The target is the YgjP-like metallopeptidase domain-containing protein from Candidatus Nitrosarchaeum limnium.

Target sequence: MPYLGKNYDLKIMLSDYQNSILFTNNEFQVTVTRKKPSKKAIEEIYQNWLLESARKLFQNKTKKLAKKLSISQPKIIIKNLKNKWGSITANNIVTLNQNLAKAPSDVIDYVILHELCHVKIKEHDHHFWNYVKKFMPNYHDKVRWLELHSKQIV

Starting nanobody, numbered sequentially along the chain: EVQLVESGGGLVQAGGFLRLSCELRGSFFDYFAMAWFRQAPGKEREFVAGMTGSGKSKEFVKGRFTISRDNAKSTVYLQMSSLKPEDTAIYFCARLGPLGYGYSEESFAYWGRGTQVTVSS

A model of the two together, with the target as the first chain:
Amino acid sequence: MPYLGKNYDLKIMLSDYQNSILFTNNEFQVTVTRKKPSKKAIEEIYQNWLLESARKLFQNKTKKLAKKLSISQPKIIIKNLKNKWGSITANNIVTLNQNLAKAPSDVIDYVILHELCHVKIKEHDHHFWNYVKKFMPNYHDKVRWLELHSKQIV
Amino acid sequence: EVQLVESGGGLVQAGGFLRLSCELRGSFFDYFAMAWFRQAPGKEREFVAGMTGSGKSKEFVKGRFTISRDNAKSTVYLQMSSLKPEDTAIYFCARLGPLGYGYSEESFAYWGRGTQVTVSS
């Protein structure tokens, strides 16, 4: 099960109480009330955890990066976007792909930084990329990581 | 400002060869996937070949079409061999959007004007 750029083992346990999931000790511990949970049921539990984890993670990173850029924190929407890691509207509403939570922390920072830079510079011209580079000189490495690993984390 | 400048299209006999070229101007090339798409008359545009910034390729027309790139020239190529009349189409060069992934048409933000390839029997 991928999270923050690593793939972790899954441990399935039984409980009399309710379904739950915990990420601890470098593994996902999924507790189920049924002895033979389907693969689809396990995947749904993991995806719900991933979405909730992404909400907390992306909002915190967006707050820190917005402060660094001296801009107001935009509204963040988290979705399972098709063929994109993120987007921004003309009204500065940022949408981020929930599967981005599977990428390394610094790659997540790049995607969020990219969208926040659009608050100041709308076009992907040399001004935009120089602005991104000002805050993340090694952004090319993050772009490369996404390109190489996108199939594994979508 | 961002421009994809295509060349190498034309009329060719079946069994022949063509090499398409596409130069990216006005943006960064090195770490972005490049792709070729084609559109035959009355059909939807379809993926032909793609190459990641690191050089990993994917080709739909195995054995006949080969994609390559030259990062120093900011240029991607499509080597077309054993051409058939069914390869007749407008061929488009595209670069992956800044936050796009995969080889779906929607992932690509910058497109060339297209170049006509016509294969006669």
């Amino acid at each position: 099960m991928p999270y923050l750029g690593k793939n972790y083992d899954l441990k399935i346990m039984l409980s009399d109480y309710q379904n739950s999931i915990l990420f601890t000790n470098n593994e996902f511990q999924v507790t189920v009330t049924r002895k033979k949970p389907s693969k689809k049921a396990i995947e749904e539990i993991y995806q719900n955890w991933l979405l909730e984890s992404a909400r907390k993670l992306f909002q915190n990173k967006t707050k820190k990066l917005a402060k660094k850029l001296s801009i107001s924190q935009p509204k963040i929407i988290i979705k399972n976007l098709k063929n994109k890691w993120g987007s921004i509207t003309a009204n500065n509403i940022v949408t981020l792909n929930q599967n981005l939570a599977k990428a390394p922390s610094d790659v997540i920072d790049y995607v969020i930084l990219h969208e926040l830079c659009h608050v100041k510079i709308k076009e992907h011209d040399h001004h935009f990329w120089n602005y991104v580079k000002k805050f993340m000189p090694n952004y090319h490495d993050k772009v490369r990581w996404l390109e190489l690993h996108s199939k594994q984390i979508v | 400002e961002v421009q994809l400048v295509e060349s190498g299209g034309g009329l060719v006999q079946a069994g022949g060869f063509l090499r398409l070229s596409c130069e990216l101007r006005g943006s960064f090339f090195d770490y972005f996937a490049m792709a070729w798409f084609r559109q035959a008359p009355g059909k939807e545009r379809e993926f032909v070949a793609g190459m990641t910034g690191s050089g990993k390729s994917k080709e739909f027309v195995k054995g006949r079409f080969t994609i390559s790139r030259d990062n120093a020239k900011s240029t991607v190529y499509l080597q077309m061999s054993s051409l058939k009349p069914e390869d007749t189409a407008i061929y488009f060069c595209a670069r992956l959007g800044p936050l796009g992934y995969g080889y779906s048409e929607e992932s690509f933000a910058y497109w060339g004007r297209g170049t006509q390839v016509t294969v006669s029997s």

All structures and effects here come from comparing predicted interfaces, and none is measured.

## Step 1: Ser54Glu/Pro98Lys

Ser54Glu/Pro98Lys is computed to be unfavorable relative to the starting design, which remains the incumbent, or best design so far. Binder Pro98, in CDR3, rests against target His114, His124 and Trp129, while Ser54 in CDR2 only grazes target Arg144, Glu147 and Leu148. The variant cannot be placed reliably on the target. A long, charged lysine may fit poorly among the rings, or the new glutamate may repel target Glu147.

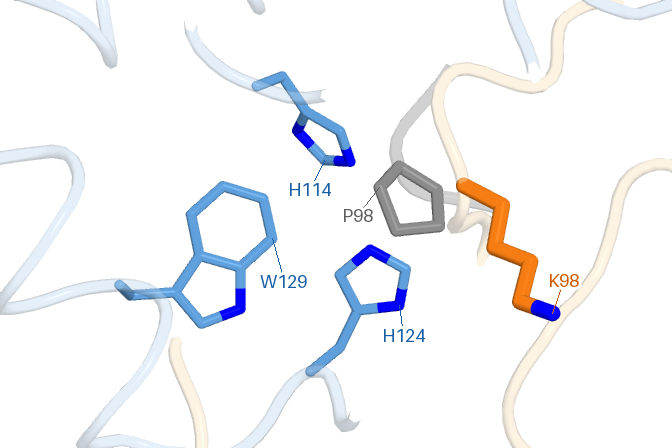
Pro98Lys near target His114, His124 and Trp129, with the old side chain in gray, the new one in orange and target residues in blue. The close-ups each come from a single predicted structure, whose polar contacts are dashed; the description keeps to bonds found in a majority of the models.

## Step 2: Leu96Tyr/Tyr110Gln

The CDR3 pair Leu96Tyr/Tyr110Gln is also computed to be unfavorable and is dropped. Binder Tyr110 both packs against target His124 and hydrogen-bonds to it, whereas binder Leu96 has no consistent contact. No dependable pose emerges for the variant. Glutamine can hydrogen-bond but offers no ring to lie against the histidine, a plausible cost, although extra bulk at position 96 could also disturb the loop.

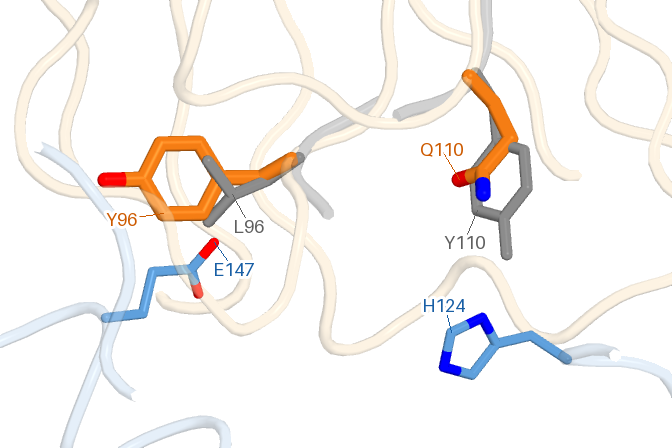
Leu96Tyr/Tyr110Gln overlaid on the incumbent's pose, with target His124 and Glu147.

## Step 3: Leu99Asp/Glu105Arg

For Leu99Asp/Glu105Arg, the computed effect is unfavorable, and the incumbent stands. Leu99 in CDR3 nestles against target Gly86, Tyr110, Val111, His114 and Glu115, and its backbone hydrogen-bonds to that of target Trp85. Binder Glu105 makes no lasting contact. The variant's placement is uncertain. Aspartate would remove nonpolar surface and put a negative charge near target Glu115, which is a likely explanation, though the arginine may contribute.

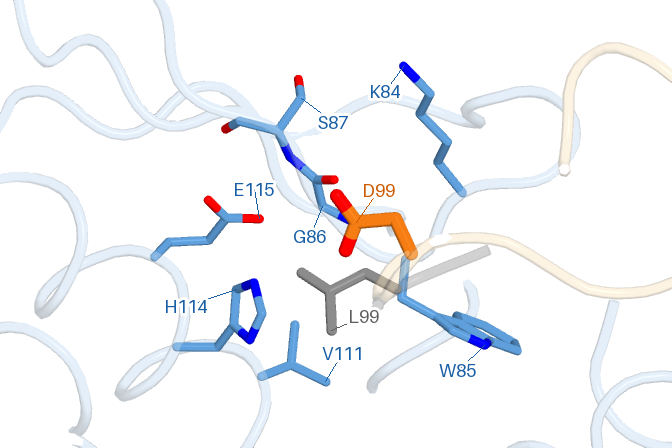
Leu99Asp overlaid on the incumbent's pose, with target Trp85, Gly86, Val111, His114 and Glu115.

## Step 4: Ala33Arg/Tyr101Gln

Ala33Arg/Tyr101Gln is computed to be unfavorable and is not kept. Tyr101 in CDR3 lies against target Asn83, Lys84, Trp85, Ser150 and Val154, with hydrogen bonds to target Asn97 and the backbones of Leu81 and Asn83. Ala33 in CDR1 has no stable contact. The variant lacks a well-defined pose, perhaps because glutamine cannot cover the surface that a ring does, or because arginine crowds the neighboring loops.

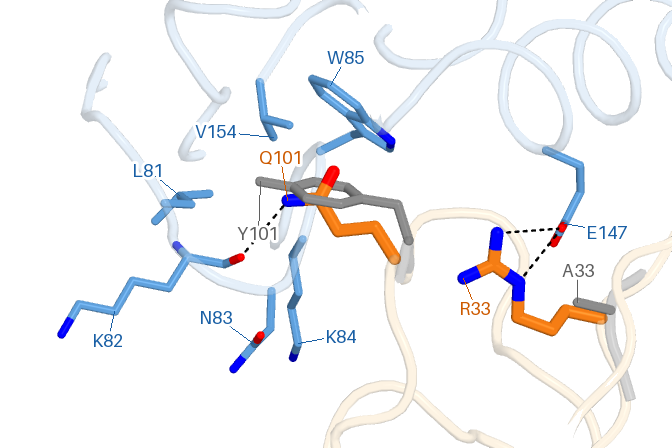
Ala33Arg/Tyr101Gln with target Leu81 through Trp85, Glu147 and Val154.

## Step 5: Pro98Gly

Pro98Gly is computed to be favorable, and the variant becomes the incumbent. Proline's packing against target His114, His124 and Trp129 gives way to glancing contact between glycine and target Tyr110, His114 and His124. Elsewhere, binder framework residue Val2 gains contact with target Asp125. Since local packing decreases, the benefit may come from the backbone: glycine permits conformations that proline forbids and could let CDR3 settle more comfortably.

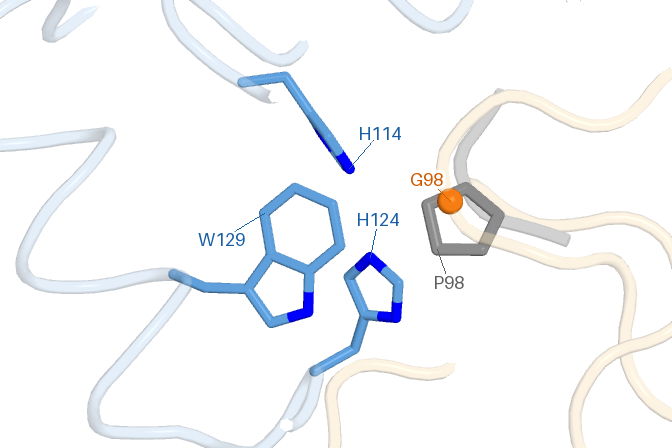
Pro98Gly beside target His114, His124 and Trp129.

## Step 6: Phe32Trp/Ser104His

Against the new incumbent, Phe32Trp/Ser104His is computed to be strongly unfavorable and is discarded. Phe32 in CDR1 sits on a hydrophobic patch formed by target Trp129 and Val143, and Ser104 in CDR3 hydrogen-bonds to target Asn83. With both enlarged, no reliable complex is predicted. Either new ring could be too bulky for its site, and this step cannot separate them.

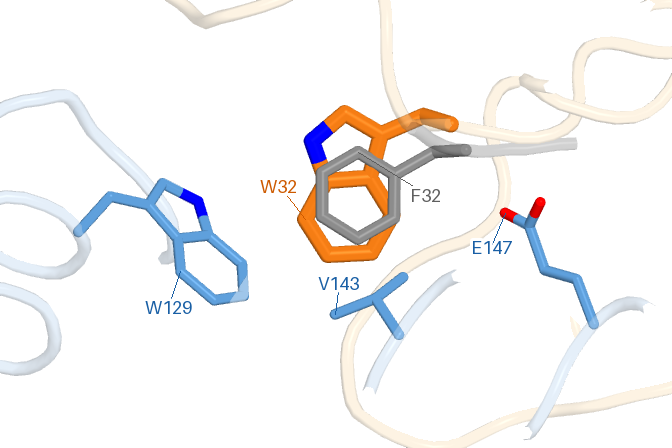
Phe32Trp with target Trp129, Val143 and Glu147.

## Step 7: Leu99Lys/Tyr101Gln

Leu99Lys/Tyr101Gln gives a strongly unfavorable computed result, leaving the incumbent in place. The substitutions remove both the leucine lodged by target Val111 and His114 and the ring lying along target Asn83 to Trp85. The variant has no settled position. Flexible polar side chains probably replace this packing poorly, but the share of each is unknown.

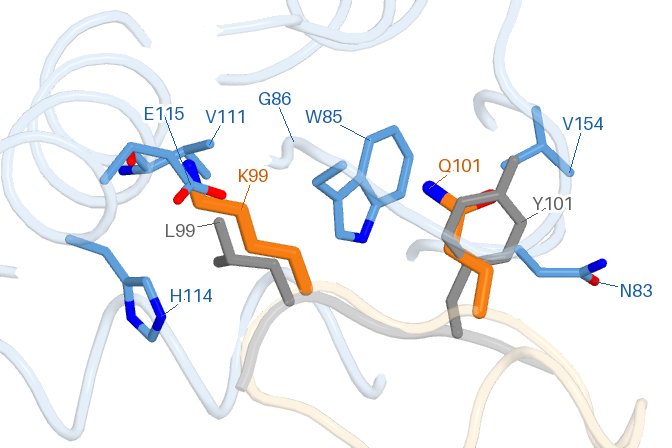
Leu99Lys/Tyr101Gln overlaid on the incumbent's pose, with target Asn83, Trp85, Val111, His114, Glu115 and Val154.

## Step 8: Phe32Trp

On its own, Phe32Trp is computed to be strongly unfavorable and is rejected. Phenylalanine contacts target Trp129 and Val143, whereas the tryptophan variant cannot be positioned with confidence. This substitution is therefore enough to produce a loss like that in step 6, which leaves the effect of Ser104His unresolved. Aromatic character alone does not appear to satisfy the patch, and the larger indole may exceed the available space.

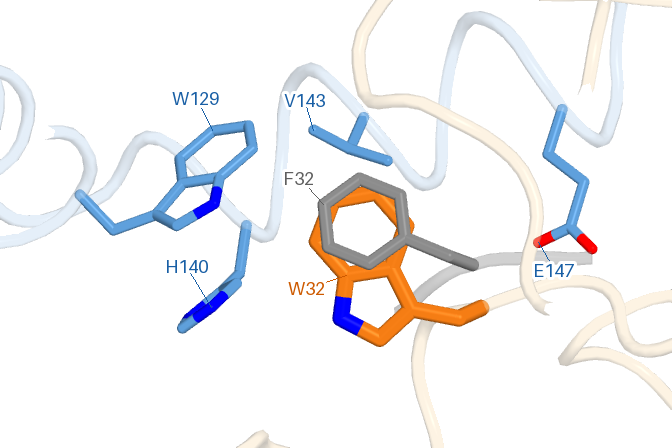
Phe32Trp among target Trp129, His140, Val143 and Glu147.

## Step 9: Phe32Asn/Tyr101Gln

The computed outcome of Phe32Asn/Tyr101Gln is strongly unfavorable, so neither substitution is retained. Amides replace the ring on target Trp129 and Val143 and the ring by target Trp85 and Val154, and the predicted arrangement becomes unreliable. Lost hydrophobic packing at one or both sites is a reasonable inference.

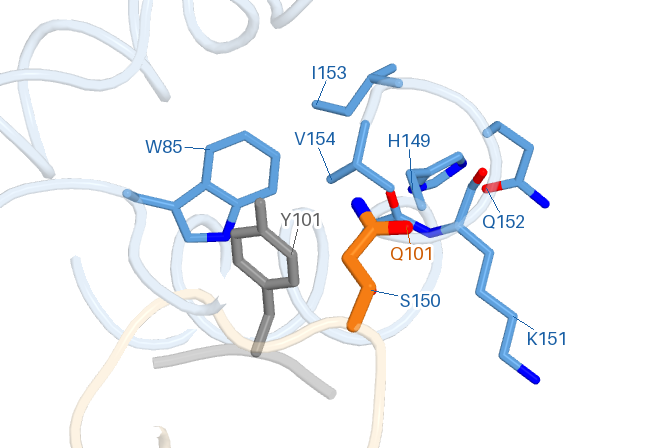
Tyr101Gln overlaid on the incumbent's pose, with target Trp85 and His149 through Val154.

## Step 10: Tyr101Phe/Tyr103Trp

Tyr101Phe/Tyr103Trp is computed to be favorable, and both substitutions pass into the incumbent. Binder Phe101 gives up the hydroxyl's hydrogen bonds to the backbones of target Leu81 and Asn83. It keeps the backbone-to-backbone bond with Asn83 and all of tyrosine's packing partners, and adds target Lys82. Binder position 103 has no persistent target contact as either residue. The ring at 101 may sit better without its hydroxyl, but this pair alone cannot assign the gain.

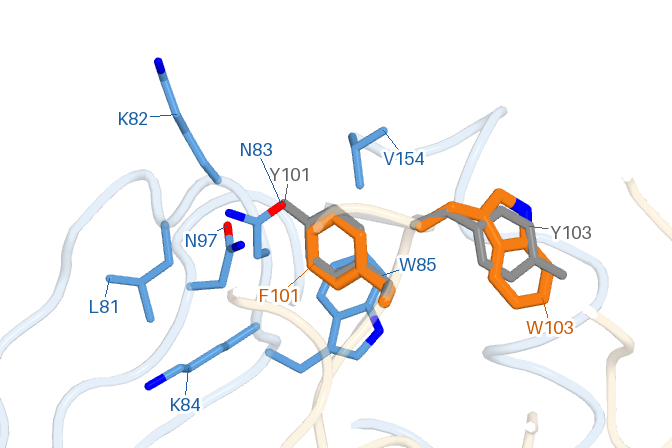
Tyr101Phe/Tyr103Trp with target Leu81 through Trp85, Asn97 and Val154.

## Step 11: Leu99Asn

Leu99Asn is computed to be strongly unfavorable, and the incumbent keeps its leucine. That side chain fits among target Gly86, Tyr110, Val111, His114 and Glu115, while the asparagine variant yields no trustworthy pose. Asparagine is branched at the same carbon and uncharged but is polar, which suggests that the pocket needs a hydrophobic occupant.

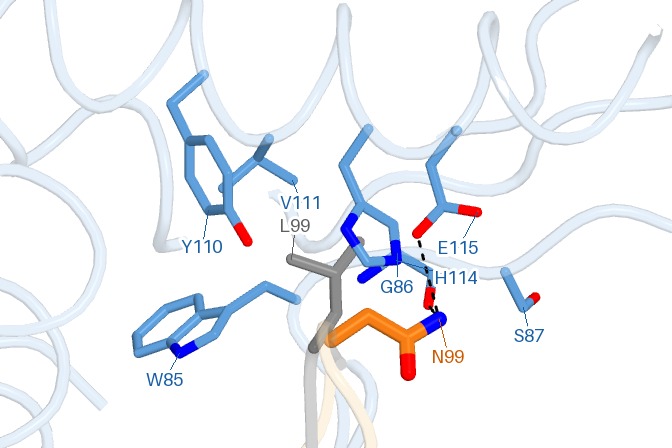
Leu99Asn with target Trp85, Gly86, Tyr110, Val111, His114 and Glu115.

## Step 12: Leu99Val

With Leu99Val, the computed effect is again strongly unfavorable, and the incumbent is unchanged. Valine is hydrophobic, yet this variant too has no clear placement. Being shorter, it may fail to reach target Val111 and His114, and its branch next to the main chain might disturb the backbone hydrogen bond to target Trp85. Shape thus seems to matter along with hydrophobicity.

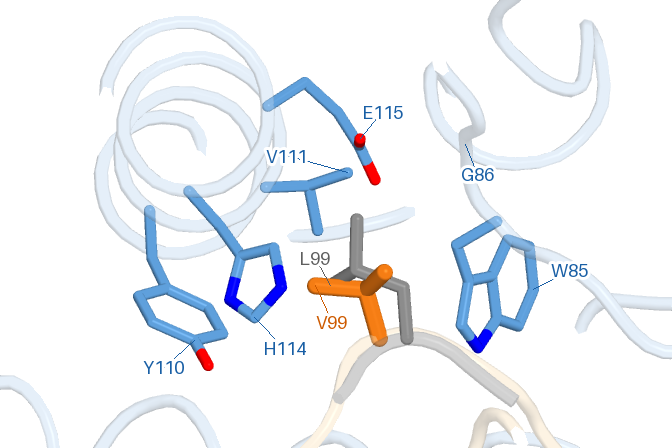
Leu99Val with target Trp85, Gly86, Tyr110, Val111, His114 and Glu115.

## Step 13: Phe101Tyr

The reversion Phe101Tyr is computed to be strongly unfavorable and is not adopted. Tyrosine restores the hydrogen bonds to the backbones of target Leu81 and Asn83 but loses the packing against Lys82. Binder Ser54 also loses its backbone hydrogen bond to target Glu147.

Because binder Trp103 stays in place, this comparison isolates the hydroxyl and favors phenylalanine in this background. The added hydrogen bonds may not repay the cost of removing the hydroxyl from water, or they may hold the binder in a position that suits CDR2 less well.

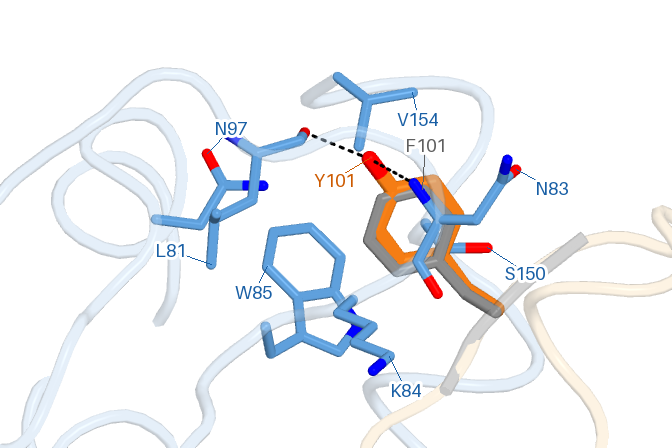
Phe101Tyr with target Leu81, Asn83, Lys84, Trp85, Asn97, Ser150 and Val154.

## Step 14: Gly98Ile/Glu106Asp

Gly98Ile/Glu106Asp has a strongly unfavorable computed effect and is set aside. In the incumbent, Gly98 brushes target Tyr110, His114, His124 and Trp129, and binder Glu106 lightly meets target Asn83 and Lys84. The variant's pose is unresolved. A bulky, conformationally restricted isoleucine would conflict with the apparent preference for flexibility at 98, though the shorter acid at 106 may also matter.

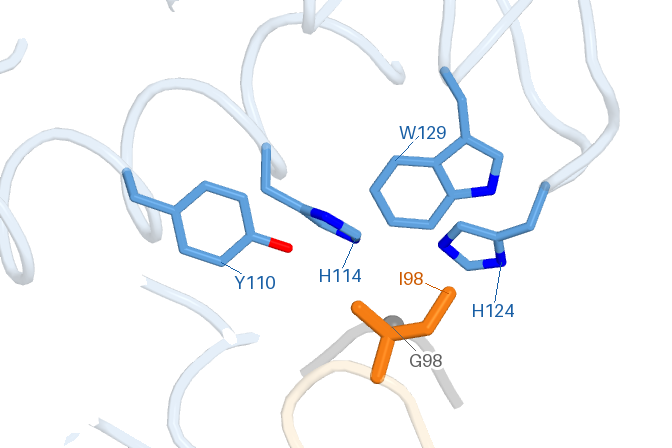
Gly98Ile beside target Tyr110, His114, His124 and Trp129.

## Step 15: Gly98Pro/Phe101Tyr

Restoring two starting residues with Gly98Pro/Phe101Tyr is computed to be strongly unfavorable, and the incumbent holds. Proline again rests on target His114, His124 and Trp129, and tyrosine hydrogen-bonds to target Leu81, Asn83 and Asn97. However, binder Val2 leaves target Asp125, and hydrogen bonds disappear between binder Gly26 and target His126 and between binder Ser54 and target Glu147. In line with steps 5 and 13, these local contacts seem to come at the expense of the wider fit.

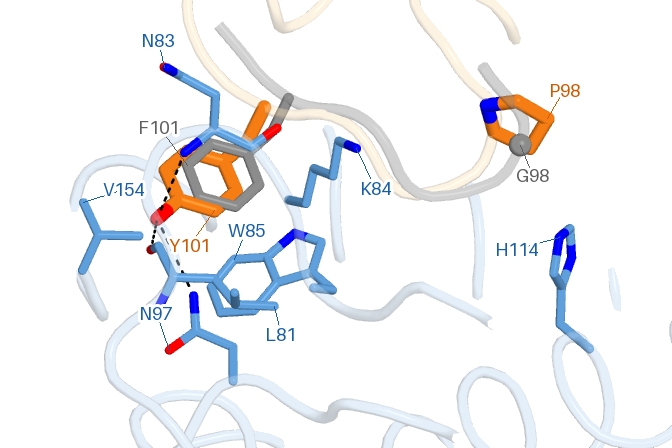
Gly98Pro/Phe101Tyr with target Leu81, Asn83, Trp85, Asn97, His114 and Val154.

## Step 16: Tyr31Leu

Tyr31Leu, in CDR1, is computed to be favorable and is carried forward. Tyrosine packs only against target His140, whereas leucine also reaches Val143. Binder Phe28 trades its contact with target His126 for one with His140, and binder Ser54 gains packing against target Arg144. The smaller aliphatic side chain may let CDR1 and CDR2 lie more snugly along this target helix.

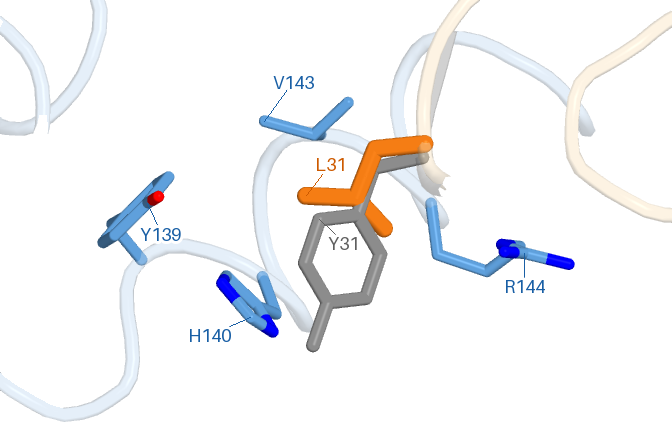
Tyr31Leu against target Tyr139, His140, Val143 and Arg144.

## Step 17: Gly97Ser

Gly97Ser is computed to be roughly neutral, so the incumbent retains glycine. This CDR3 glycine has no regular target contact, and serine only skims target Lys84. The position appears to accept a small side chain without benefiting from it.

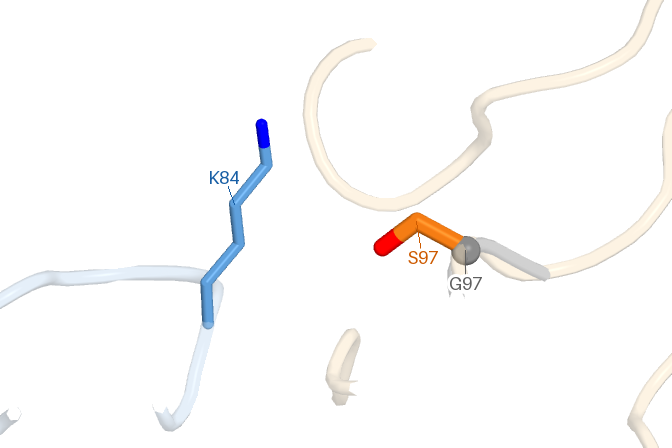
Gly97Ser near target Lys84.

## The resulting design

The best design is the incumbent from step 16, which carries Tyr31Leu/Pro98Gly/Tyr101Phe/Tyr103Trp. It is computed to be far more favorable than the start, and its interface is predicted with confidence.

Final sequence: EVQLVESGGGLVQAGGFLRLSCELRGSFFDLFAMAWFRQAPGKEREFVAGMTGSGKSKEFVKGRFTISRDNAKSTVYLQMSSLKPEDTAIYFCARLGGLGFGWSEESFAYWGRGTQVTVSS

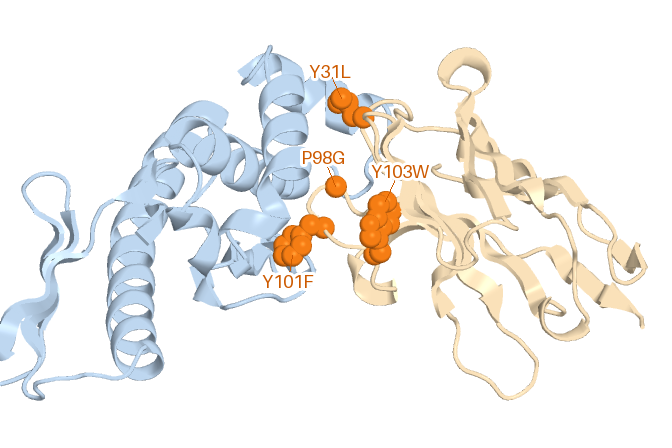
The whole final complex, with the target in pale blue, the binder in pale orange and side chains that differ from the start as orange spheres.

## What the predictions favor

In CDR3, the predictions favor two hydrophobic anchors, each also held by a backbone hydrogen bond: Leu99 in the pocket around target Val111 and His114, and Phe101 between the target's Lys82 to Trp85 loop and Val154. Flexible glycine is preferred at binder position 98. Binder Trp103 is retained without evidence of a benefit of its own.

In CDR1, they favor moderately sized nonpolar side chains, with Leu31 on target His140 and Val143, and Phe32 on target Trp129 and Val143. Polar contacts complete the modelled interface, from binder Thr52, Gly53 and Ser54 to target Glu147 and from binder Tyr110 to target Glu123 and His124, though none of these is tested alone.

The predictions argue against a polar or shorter side chain at binder position 99, tyrosine at 101, proline at 98 and tryptophan at 32. Charge at 99, bulk at 98 and amides at 32, 101 or 110 are also suspect, but appear only in paired substitutions. Overall, this target is predicted to reward well-fitted nonpolar side chains that leave the contacts of the other loops intact.